Mutations in a nanobody designed against a Paraclostridium LytR/AlgR response regulator

An exposed isoleucine, lying on a helix among charged side chains, gives this site a hydrophobic center around which the starting nanobody gathers its CDR2 and CDR3 loops. The target is a LytR/AlgR family response regulator transcription factor from Paraclostridium, and the sequence used may be a single domain of it. All structures and effects on binding are computed from predicted models of the complex, and none is measured.

Target sequence: MKIAICDDEKIYRDTVKSYIAKFSKSIDTSITIFEYDSGLKLLDDINDKDFDLIILDIVMDDIDGIETAKKIRFLDKEVCIVFLTNYSEYAIKGYGLNVYEYLLKESLNEEKLKKIILEVKKIKKLGL

Starting nanobody: QVQLVESGGGLVQAGDSLRLSCAASGRTSDINIVAWFRQAPGKEREFVAAIFWLTESTYYADSVRGRFTISKDNAKNTVNLRMNSLKSEDTAIYYCAAIRDLPGVNLPRPSSYDYWGQGTQVTVSS

The predicted pose of the binder on its target:
Amino acid sequence: MKIAICDDEKIYRDTVKSYIAKFSKSIDTSITIFEYDSGLKLLDDINDKDFDLIILDIVMDDIDGIETAKKIRFLDKEVCIVFLTNYSEYAIKGYGLNVYEYLLKESLNEEKLKKIILEVKKIKKLGL
Amino acid sequence: QVQLVESGGGLVQAGDSLRLSCAASGRTSDINIVAWFRQAPGKEREFVAAIFWLTESTYYADSVRGRFTISKDNAKNTVNLRMNSLKSEDTAIYYCAAIRDLPGVNLPRPSSYDYWGQGTQVTVSS
Repeated sequence: MKIAICDDEKIYRDTVKSYIAKFSKSIDTSITIFEYDSGLKLLDDINDKDFDLIILDIVMDDIDGIETAKKIRFLDKEVCIVFLTNYSEYAIKGYGLNVYEYLLKESLNEEKLKKIILEVKKIKKLGL
Repeated sequence: QVQLVESGGGLVQAGDSLRLSCAASGRTSDINIVAWFRQAPGKEREFVAAIFWLTESTYYADSVRGRFTISKDNAKNTVNLRMNSLKSEDTAIYYCAAIRDLPGVNLPRPSSYDYWGQGTQVTVSS
């Protein structure tokens, strides 16, 4: 499973990676993580990496996560997108982008992230 | 239910190196981040370095970047701080601290840390 993490703050990328590391041994799927500190860098790789899941912050420099997700959907209708953000006010902005889930950074935990990854695994690979 | 015990402090001369160790015991599955803080006389406790327990990603205060290295020994459940090119301004009590919960983490803020060691003195003479 290929997962992109896009957030301009290293601490939040490391937080997501730490949760994945806690449960990755208990799931029967290899996880490869790709990190991006901007939406533009993510978009440069979107066609080449064939991501299964993109975990995307909304508030970023250059282009924000909403604009990034719009550009992703123009290129790939199937990738699962999860917004992970500090602010609840952005949930409405993501609704029309066929976003799999919207999460607040303050409420993220290991179990929520594990559940999301297991559901994405089922969606992407029949017979899991 | 996590215990942290620092060791390796002492008196050294400017330009010397020193290695601090933080031994973690108890419910170490509760640990997500381990950090070193220091407190000089008359000053507030100051962030030095942090490491994520599982991924081993590292963070450094600007004042120590390039001189100090934080690392983890998985076999011993210890977090080490190798301090090179020590200066008199590095003189402080060094504390090991750990974060249990990741949401809202602010690495430099002491109130983010759930567990604290007792500290070890480092004195750098000129």

Residues are numbered sequentially along each chain, without an antibody numbering scheme. In the starting model, the isoleucine, target I11, is covered by binder F52 and Y59 from CDR2 and V105 and L107 from CDR3. CDR2 also follows the helical face from target K10 to K22, where CDR1 adds hydrogen bonds, and binder L102 in CDR3 rests against target T15 and Y19. Each step makes one mutation in the parent, meaning the best design so far.

Step 1 makes Y59H in CDR2, and the design ranks far lower. Binder Y59 lies against target K10, I11 and D14, hydrogen bonding to D14 and to the backbone of K10 and I11. With histidine, the nanobody cannot be placed reliably on the target. The smaller ring may supply too little contact in this background, and the starting design remains the parent.

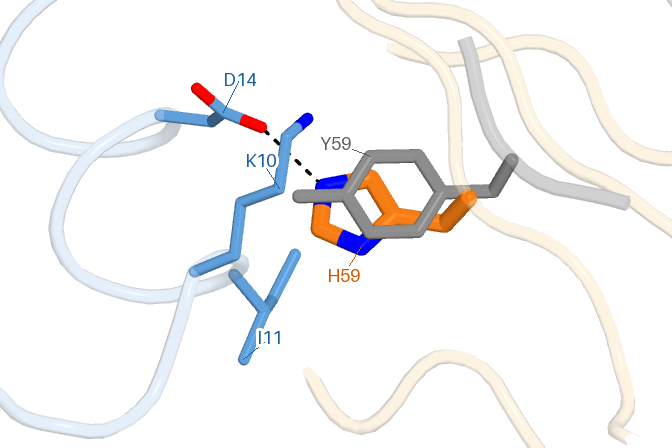
Y59H is shown with the old side chain in gray, the new one in orange, and target K10, I11 and D14 in blue. Dashes in these pictures mark polar contacts in a single prediction; some don't hold up in repeat predictions, and the text doesn't count them.

Step 2, S57D in CDR2, gives a predicted gain. Binder S57 hydrogen bonds to target D14, whereas the aspartate rests against D14 and forms a salt bridge with target K17. Bringing two carboxylates together is normally unfavorable, so the new pairing with lysine appears to outweigh both that repulsion and the lost hydrogen bond. S57D is carried forward.

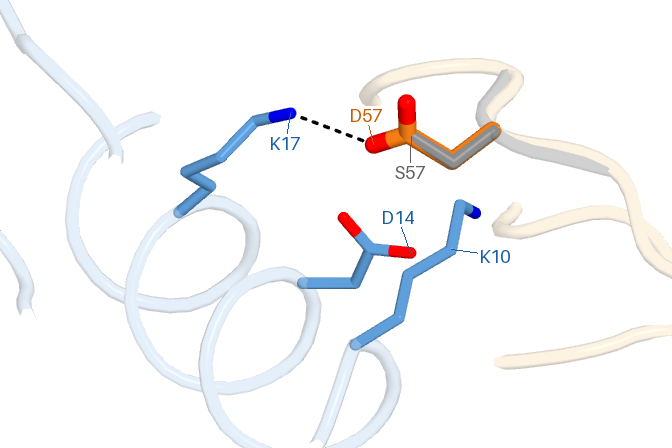
S57D is shown with target K10, D14 and K17.

With L54I in step 3, predicted affinity falls sharply. Binder L54, in CDR2, sits against target A21 and K22, and the isoleucine variant has no dependable binding geometry. The two side chains are equal in size and similarly hydrophobic, which suggests that shape matters here, since isoleucine branches closer to the backbone. Leucine stays.

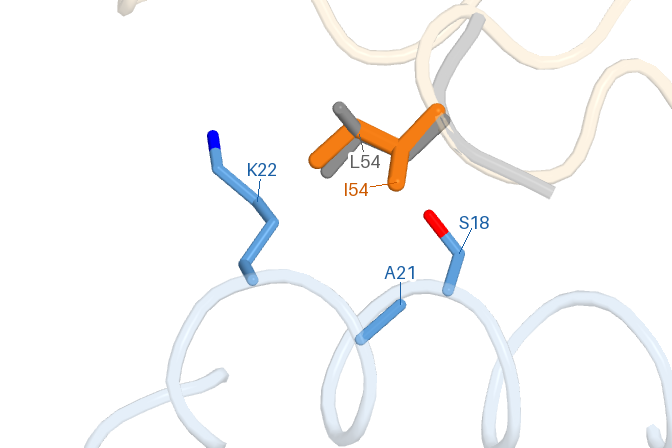
L54I is shown beside target S18, A21 and K22.

Step 4 introduces P103A in CDR3 and produces a large predicted loss. Binder P103 only grazes target Y19, E106 and L108, yet the alanine variant yields no trustworthy complex. Such light contacts do not explain the result, although removing the proline ring could loosen the loop. The parent is unchanged.

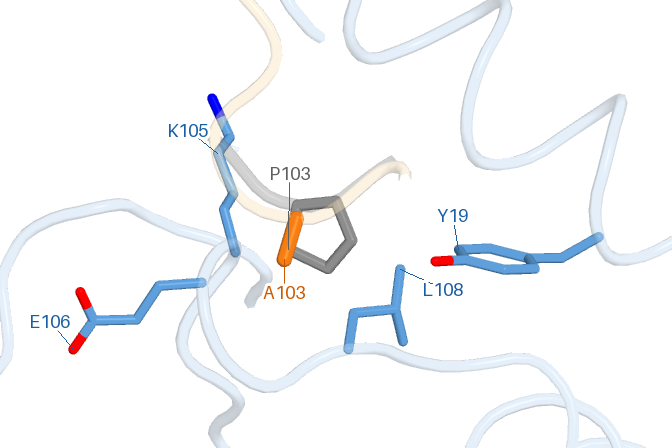
P103A, laid onto the parent's pose, is shown with target Y19, K105, E106 and L108.

In step 5, N32D in CDR1 makes the modelled interaction weaker. The hydrogen bond from binder N32 to target K22 becomes a salt bridge, which might look like an improvement. However, a carboxylate costs more to strip of water than an amide does, and pairing with a flexible surface lysine may not repay that cost. Asparagine is retained.

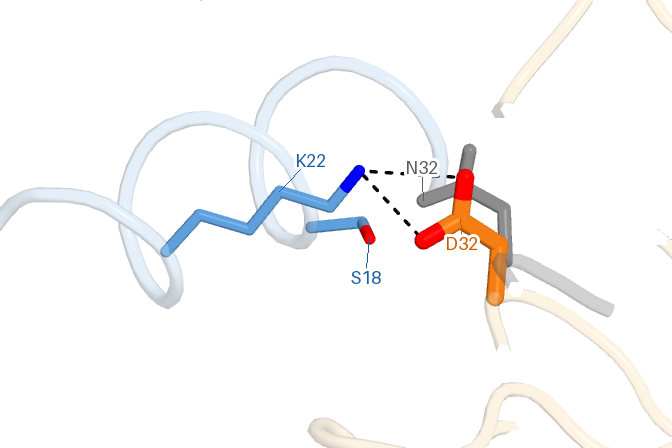
N32D is shown with target S18 and K22.

Step 6 makes Y59H in the parent that carries S57D, and the design ranks higher. Binder H59 keeps the packing against target K10 and I11 and the hydrogen bond to D14, while giving up tyrosine's bonds to the target backbone and its packing on D14. Only S57D separates this variant from that of step 1, so the effect of histidine depends on position 57. One possibility is that the salt bridge to target K17 steadies CDR2 enough for a compact polar ring to serve well. The double mutant becomes the parent.

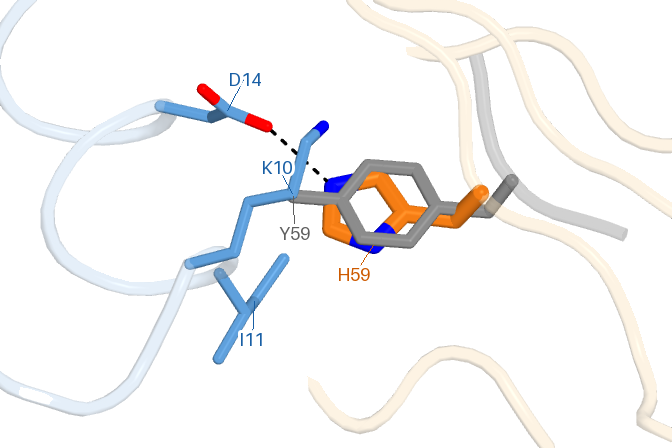
Y59H is shown with target K10, I11 and D14.

L107G in CDR3, step 7, brings a large predicted loss. Binder L107 helps cover target I11, and without its side chain the position of the nanobody becomes uncertain. Glycine both removes hydrophobic surface and frees the backbone, and either could be responsible. The mutation is dropped.

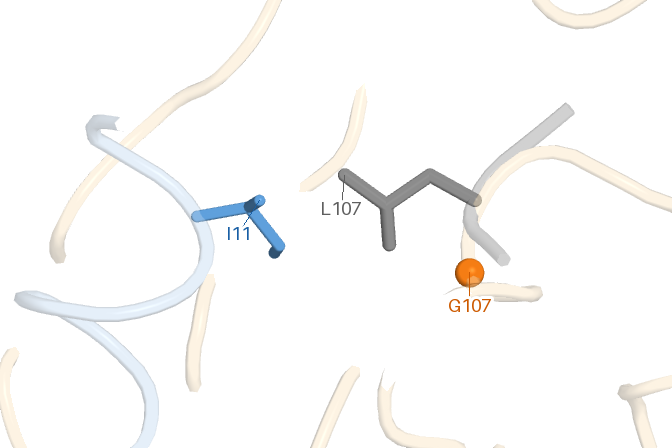
L107G, overlaid on the parent's pose, is shown with target I11.

Step 8 tests F52R in CDR2, and the modelled interaction gets much weaker. In the parent, binder F52 spreads across target I11, D14, T15 and S18 in the middle of the site. Arginine could in principle pair with D14, but no convincing complex emerges. A flexible, charged side chain probably cannot replace a nonpolar ring on this surface, and phenylalanine is kept.

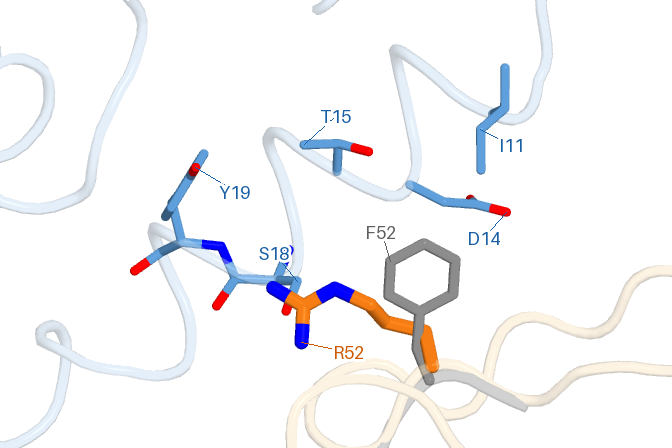
F52R, laid onto the parent's pose, is shown with target I11, D14, T15, S18 and Y19.

The L54R variant of step 9 ranks far below the parent. Arginine still lies against target A21 and K22, as leucine does, but it puts a positive charge next to K22, and the hydrogen bond from binder N32 to that lysine disappears. Repulsion plausibly disturbs K22, so that a change in CDR2 costs a contact in CDR1. The parent keeps L54.

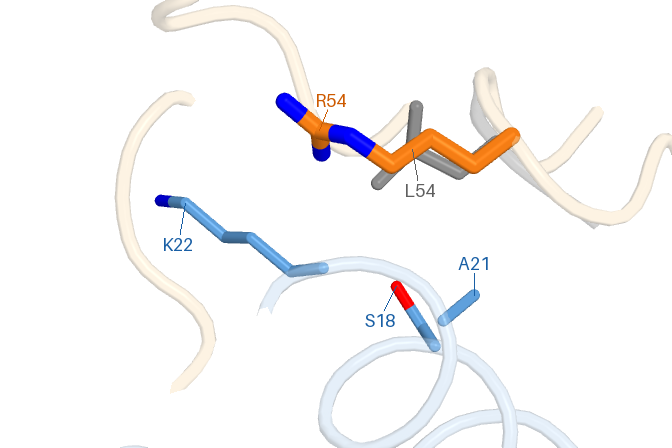
L54R is shown beside target S18, A21 and K22.

In step 10, T55L in CDR2 causes predicted affinity to fall steeply. Binder T55 leans on target K17, while the leucine variant has no well-defined placement. Leucine is larger and has no hydroxyl, so this step alone cannot distinguish crowding from the loss of a polar group. It is not adopted.

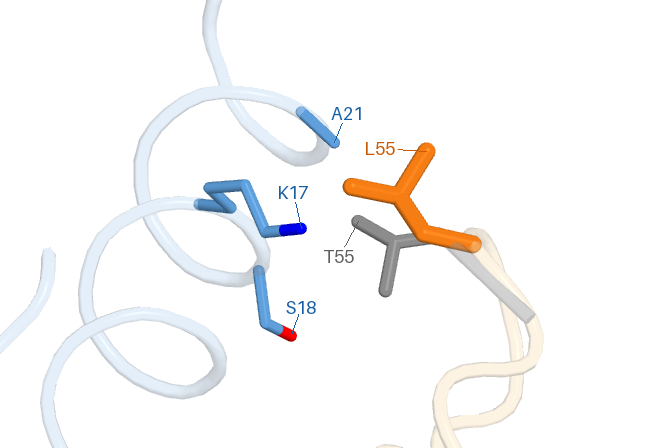
T55L is shown with target K17, S18 and A21.

Step 11 makes T55A, with another large predicted loss. Alanine offers less surface than threonine to target K17, and the complex is again too uncertain to interpret. Because a smaller side chain also fares badly, crowding cannot be the whole explanation at this position. Threonine stays.

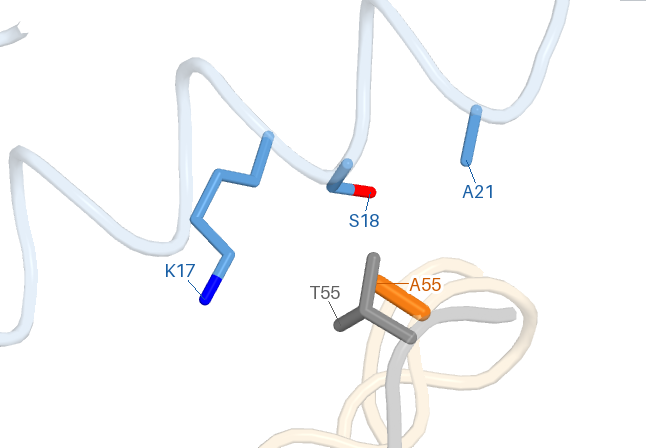
T55A is shown with target K17, S18 and A21.

T55V, in step 12, also ranks far lower. Valine nearly reproduces the shape that threonine presents to target K17, with a methyl in place of the hydroxyl, yet it gives no reliable complex. Leucine, alanine and valine all lack that hydroxyl, which may support the CDR2 turn or keep the position suitably polar. This is an inference, since binder T55 shows no hydrogen bond to the target. The parent is retained.

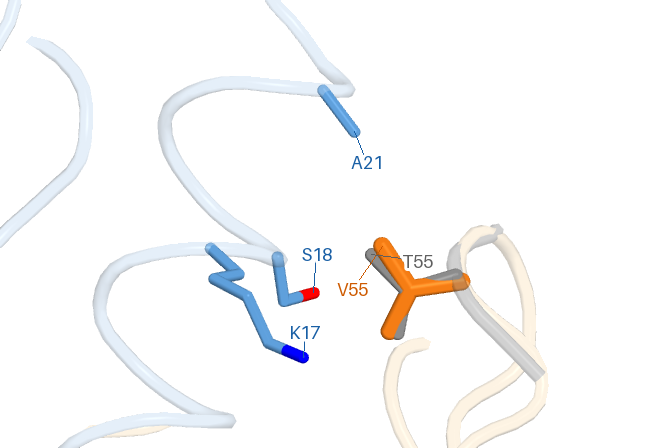
T55V is shown with target K17, S18 and A21.

Step 13 places S29E in CDR1 and leaves predicted affinity about level. The backbone of binder S29 hydrogen bonds to target K22 in the starting design, but in the current parent the residue merely brushes that lysine, and glutamate does the same. The added charge finds no salt bridge, and the mutation is not carried forward.

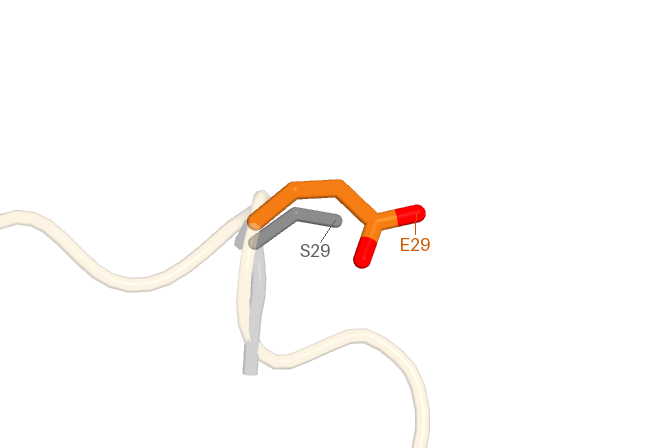
S29E is shown with no target residue near enough to be drawn.

With H59I in step 14, the modelled interaction becomes far weaker. Binder H59 combines packing against target K10 and I11 with a hydrogen bond to D14, and the isoleucine variant cannot be positioned with confidence. A branched hydrocarbon has no way to make that bond and may fit poorly where a flat ring lies. Histidine remains.

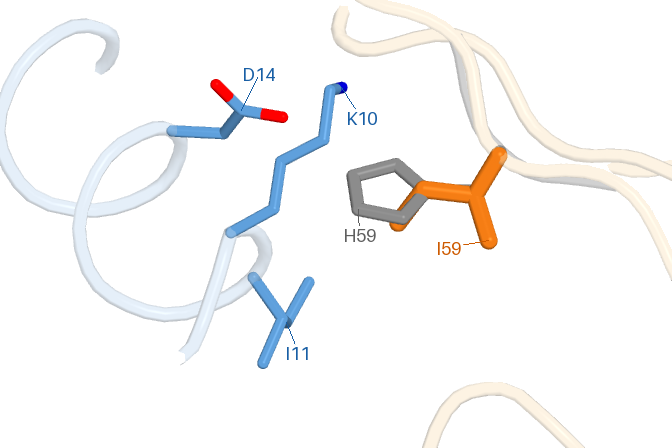
H59I, overlaid on the parent's pose, is shown with target K10, I11 and D14.

Step 15 makes P103A in the parent carrying S57D and Y59H, and predicted affinity rises. Alanine, like proline, makes only glancing contact with target Y19, E106 and L108, so the contacts do not account for the gain. The sole difference from step 4 is histidine at binder position 59. A less constrained CDR3 may be useful only with that arrangement of CDR2, though this is conjecture. P103A joins the parent.

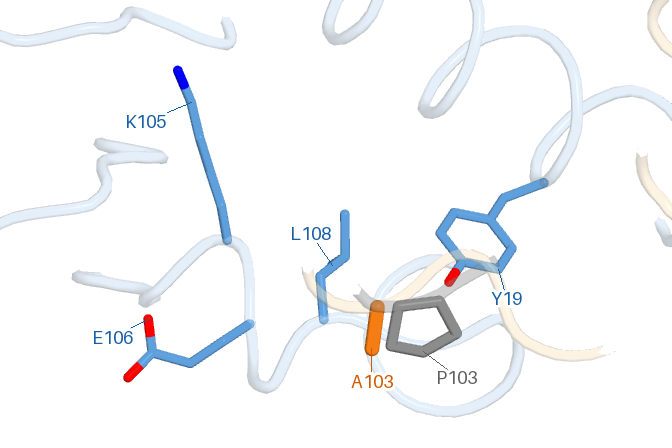
P103A is shown with target Y19, K105, E106 and L108.

A large predicted loss follows N32S in step 16. Binder N32 hydrogen bonds to target K22, and the serine variant has no credible placement. Serine may be too short to reach the lysine. Taken with N32D, this suggests that both the length and the neutral amide of asparagine suit the position, and N32 is kept.

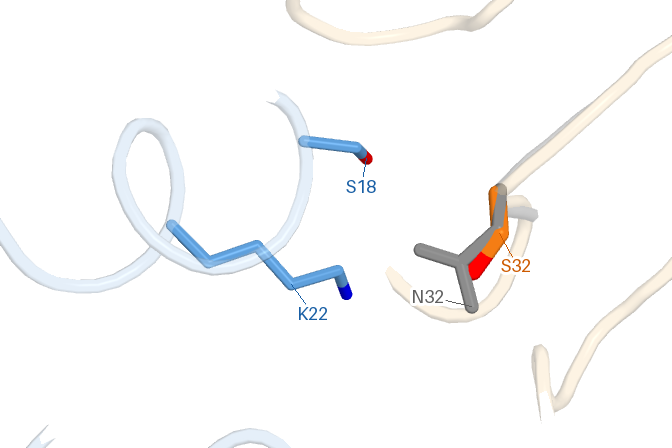
N32S, laid onto the parent's pose, is shown with target S18 and K22.

Step 17, T58Q in CDR2, ranks about the same as the parent. Both threonine and glutamine hydrogen bond to target K10 through the binder backbone, which probably explains why exchanging the side chain matters little. The parent keeps threonine.

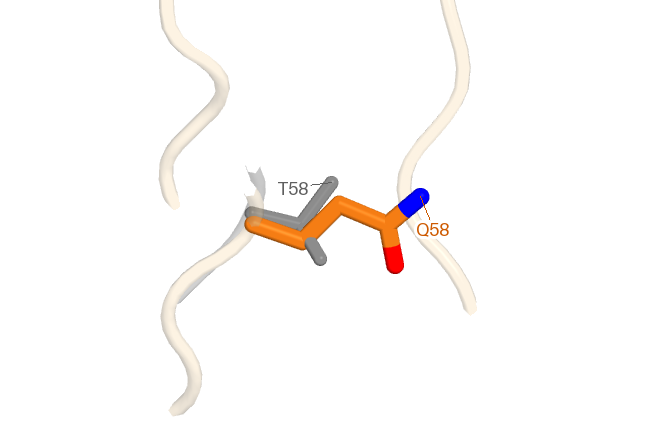
T58Q is shown with no target residue close enough to be drawn.

Step 18 makes H59W, and predicted affinity drops greatly. Histidine's contacts with target K10, I11 and D14 give way to a complex that cannot be modelled with confidence. Tryptophan is aromatic and can donate a hydrogen bond, but its fused rings may be too wide or may point the donor away from D14. Together with H59I, this suggests a need for a single ring with a well-placed polar group. The mutation is discarded.

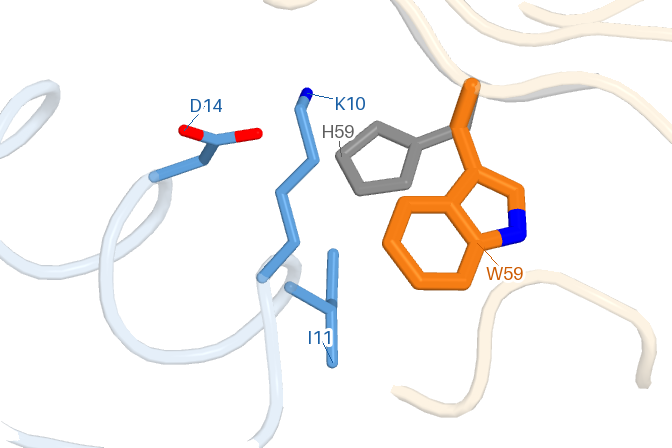
H59W, overlaid on the parent's pose, is shown with target K10, I11 and D14.

The best design overall is that of step 15, carrying S57D, Y59H and P103A. It ranks far higher than the starting nanobody, and its interface is predicted with moderate confidence.

Final nanobody: QVQLVESGGGLVQAGDSLRLSCAASGRTSDINIVAWFRQAPGKEREFVAAIFWLTEDTHYADSVRGRFTISKDNAKNTVNLRMNSLKSEDTAIYYCAAIRDLAGVNLPRPSSYDYWGQGTQVTVSS

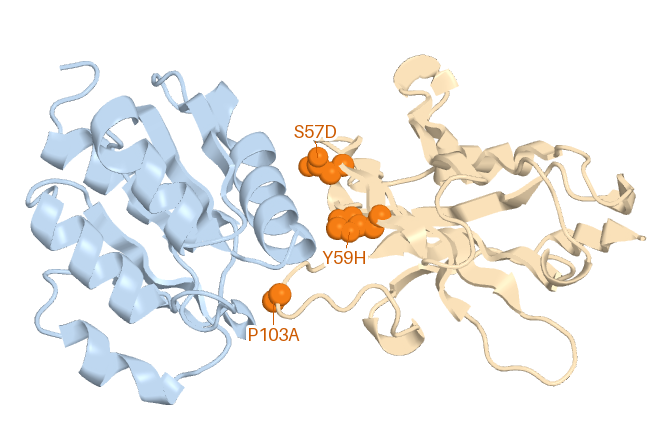
The whole final complex is shown with the target in pale blue, the binder in pale orange, and the side chains changed by S57D, Y59H and P103A as orange spheres.

The predictions favor a binder that lays closely fitting nonpolar side chains along the target's helical face. Binder F52 supplies an aromatic ring over target I11, D14, T15 and S18, binder L107 helps cover target I11, and binder L54 fits against target A21 and K22. Binder L102 and V105 add further packing, although their importance is untested.

Around this core, the predictions favor specific polar partners for the target's charges: a neutral asparagine at binder position 32 for target K22, threonine at 55 and aspartate at 57 for target K17, and histidine at 59 for target D14. Some preferences are conditional, since H59 is favored only once D57 is present, and A103 only once H59 has joined it. Binder positions 29 and 58 tolerate the mutations tried, without benefit. The changes to avoid, according to the models, are arginine at 52 or 54, isoleucine at 54, loss of the hydroxyl at 55, a shorter or acidic residue at 32, an aliphatic or oversized residue at 59, and removal of the side chain at 107.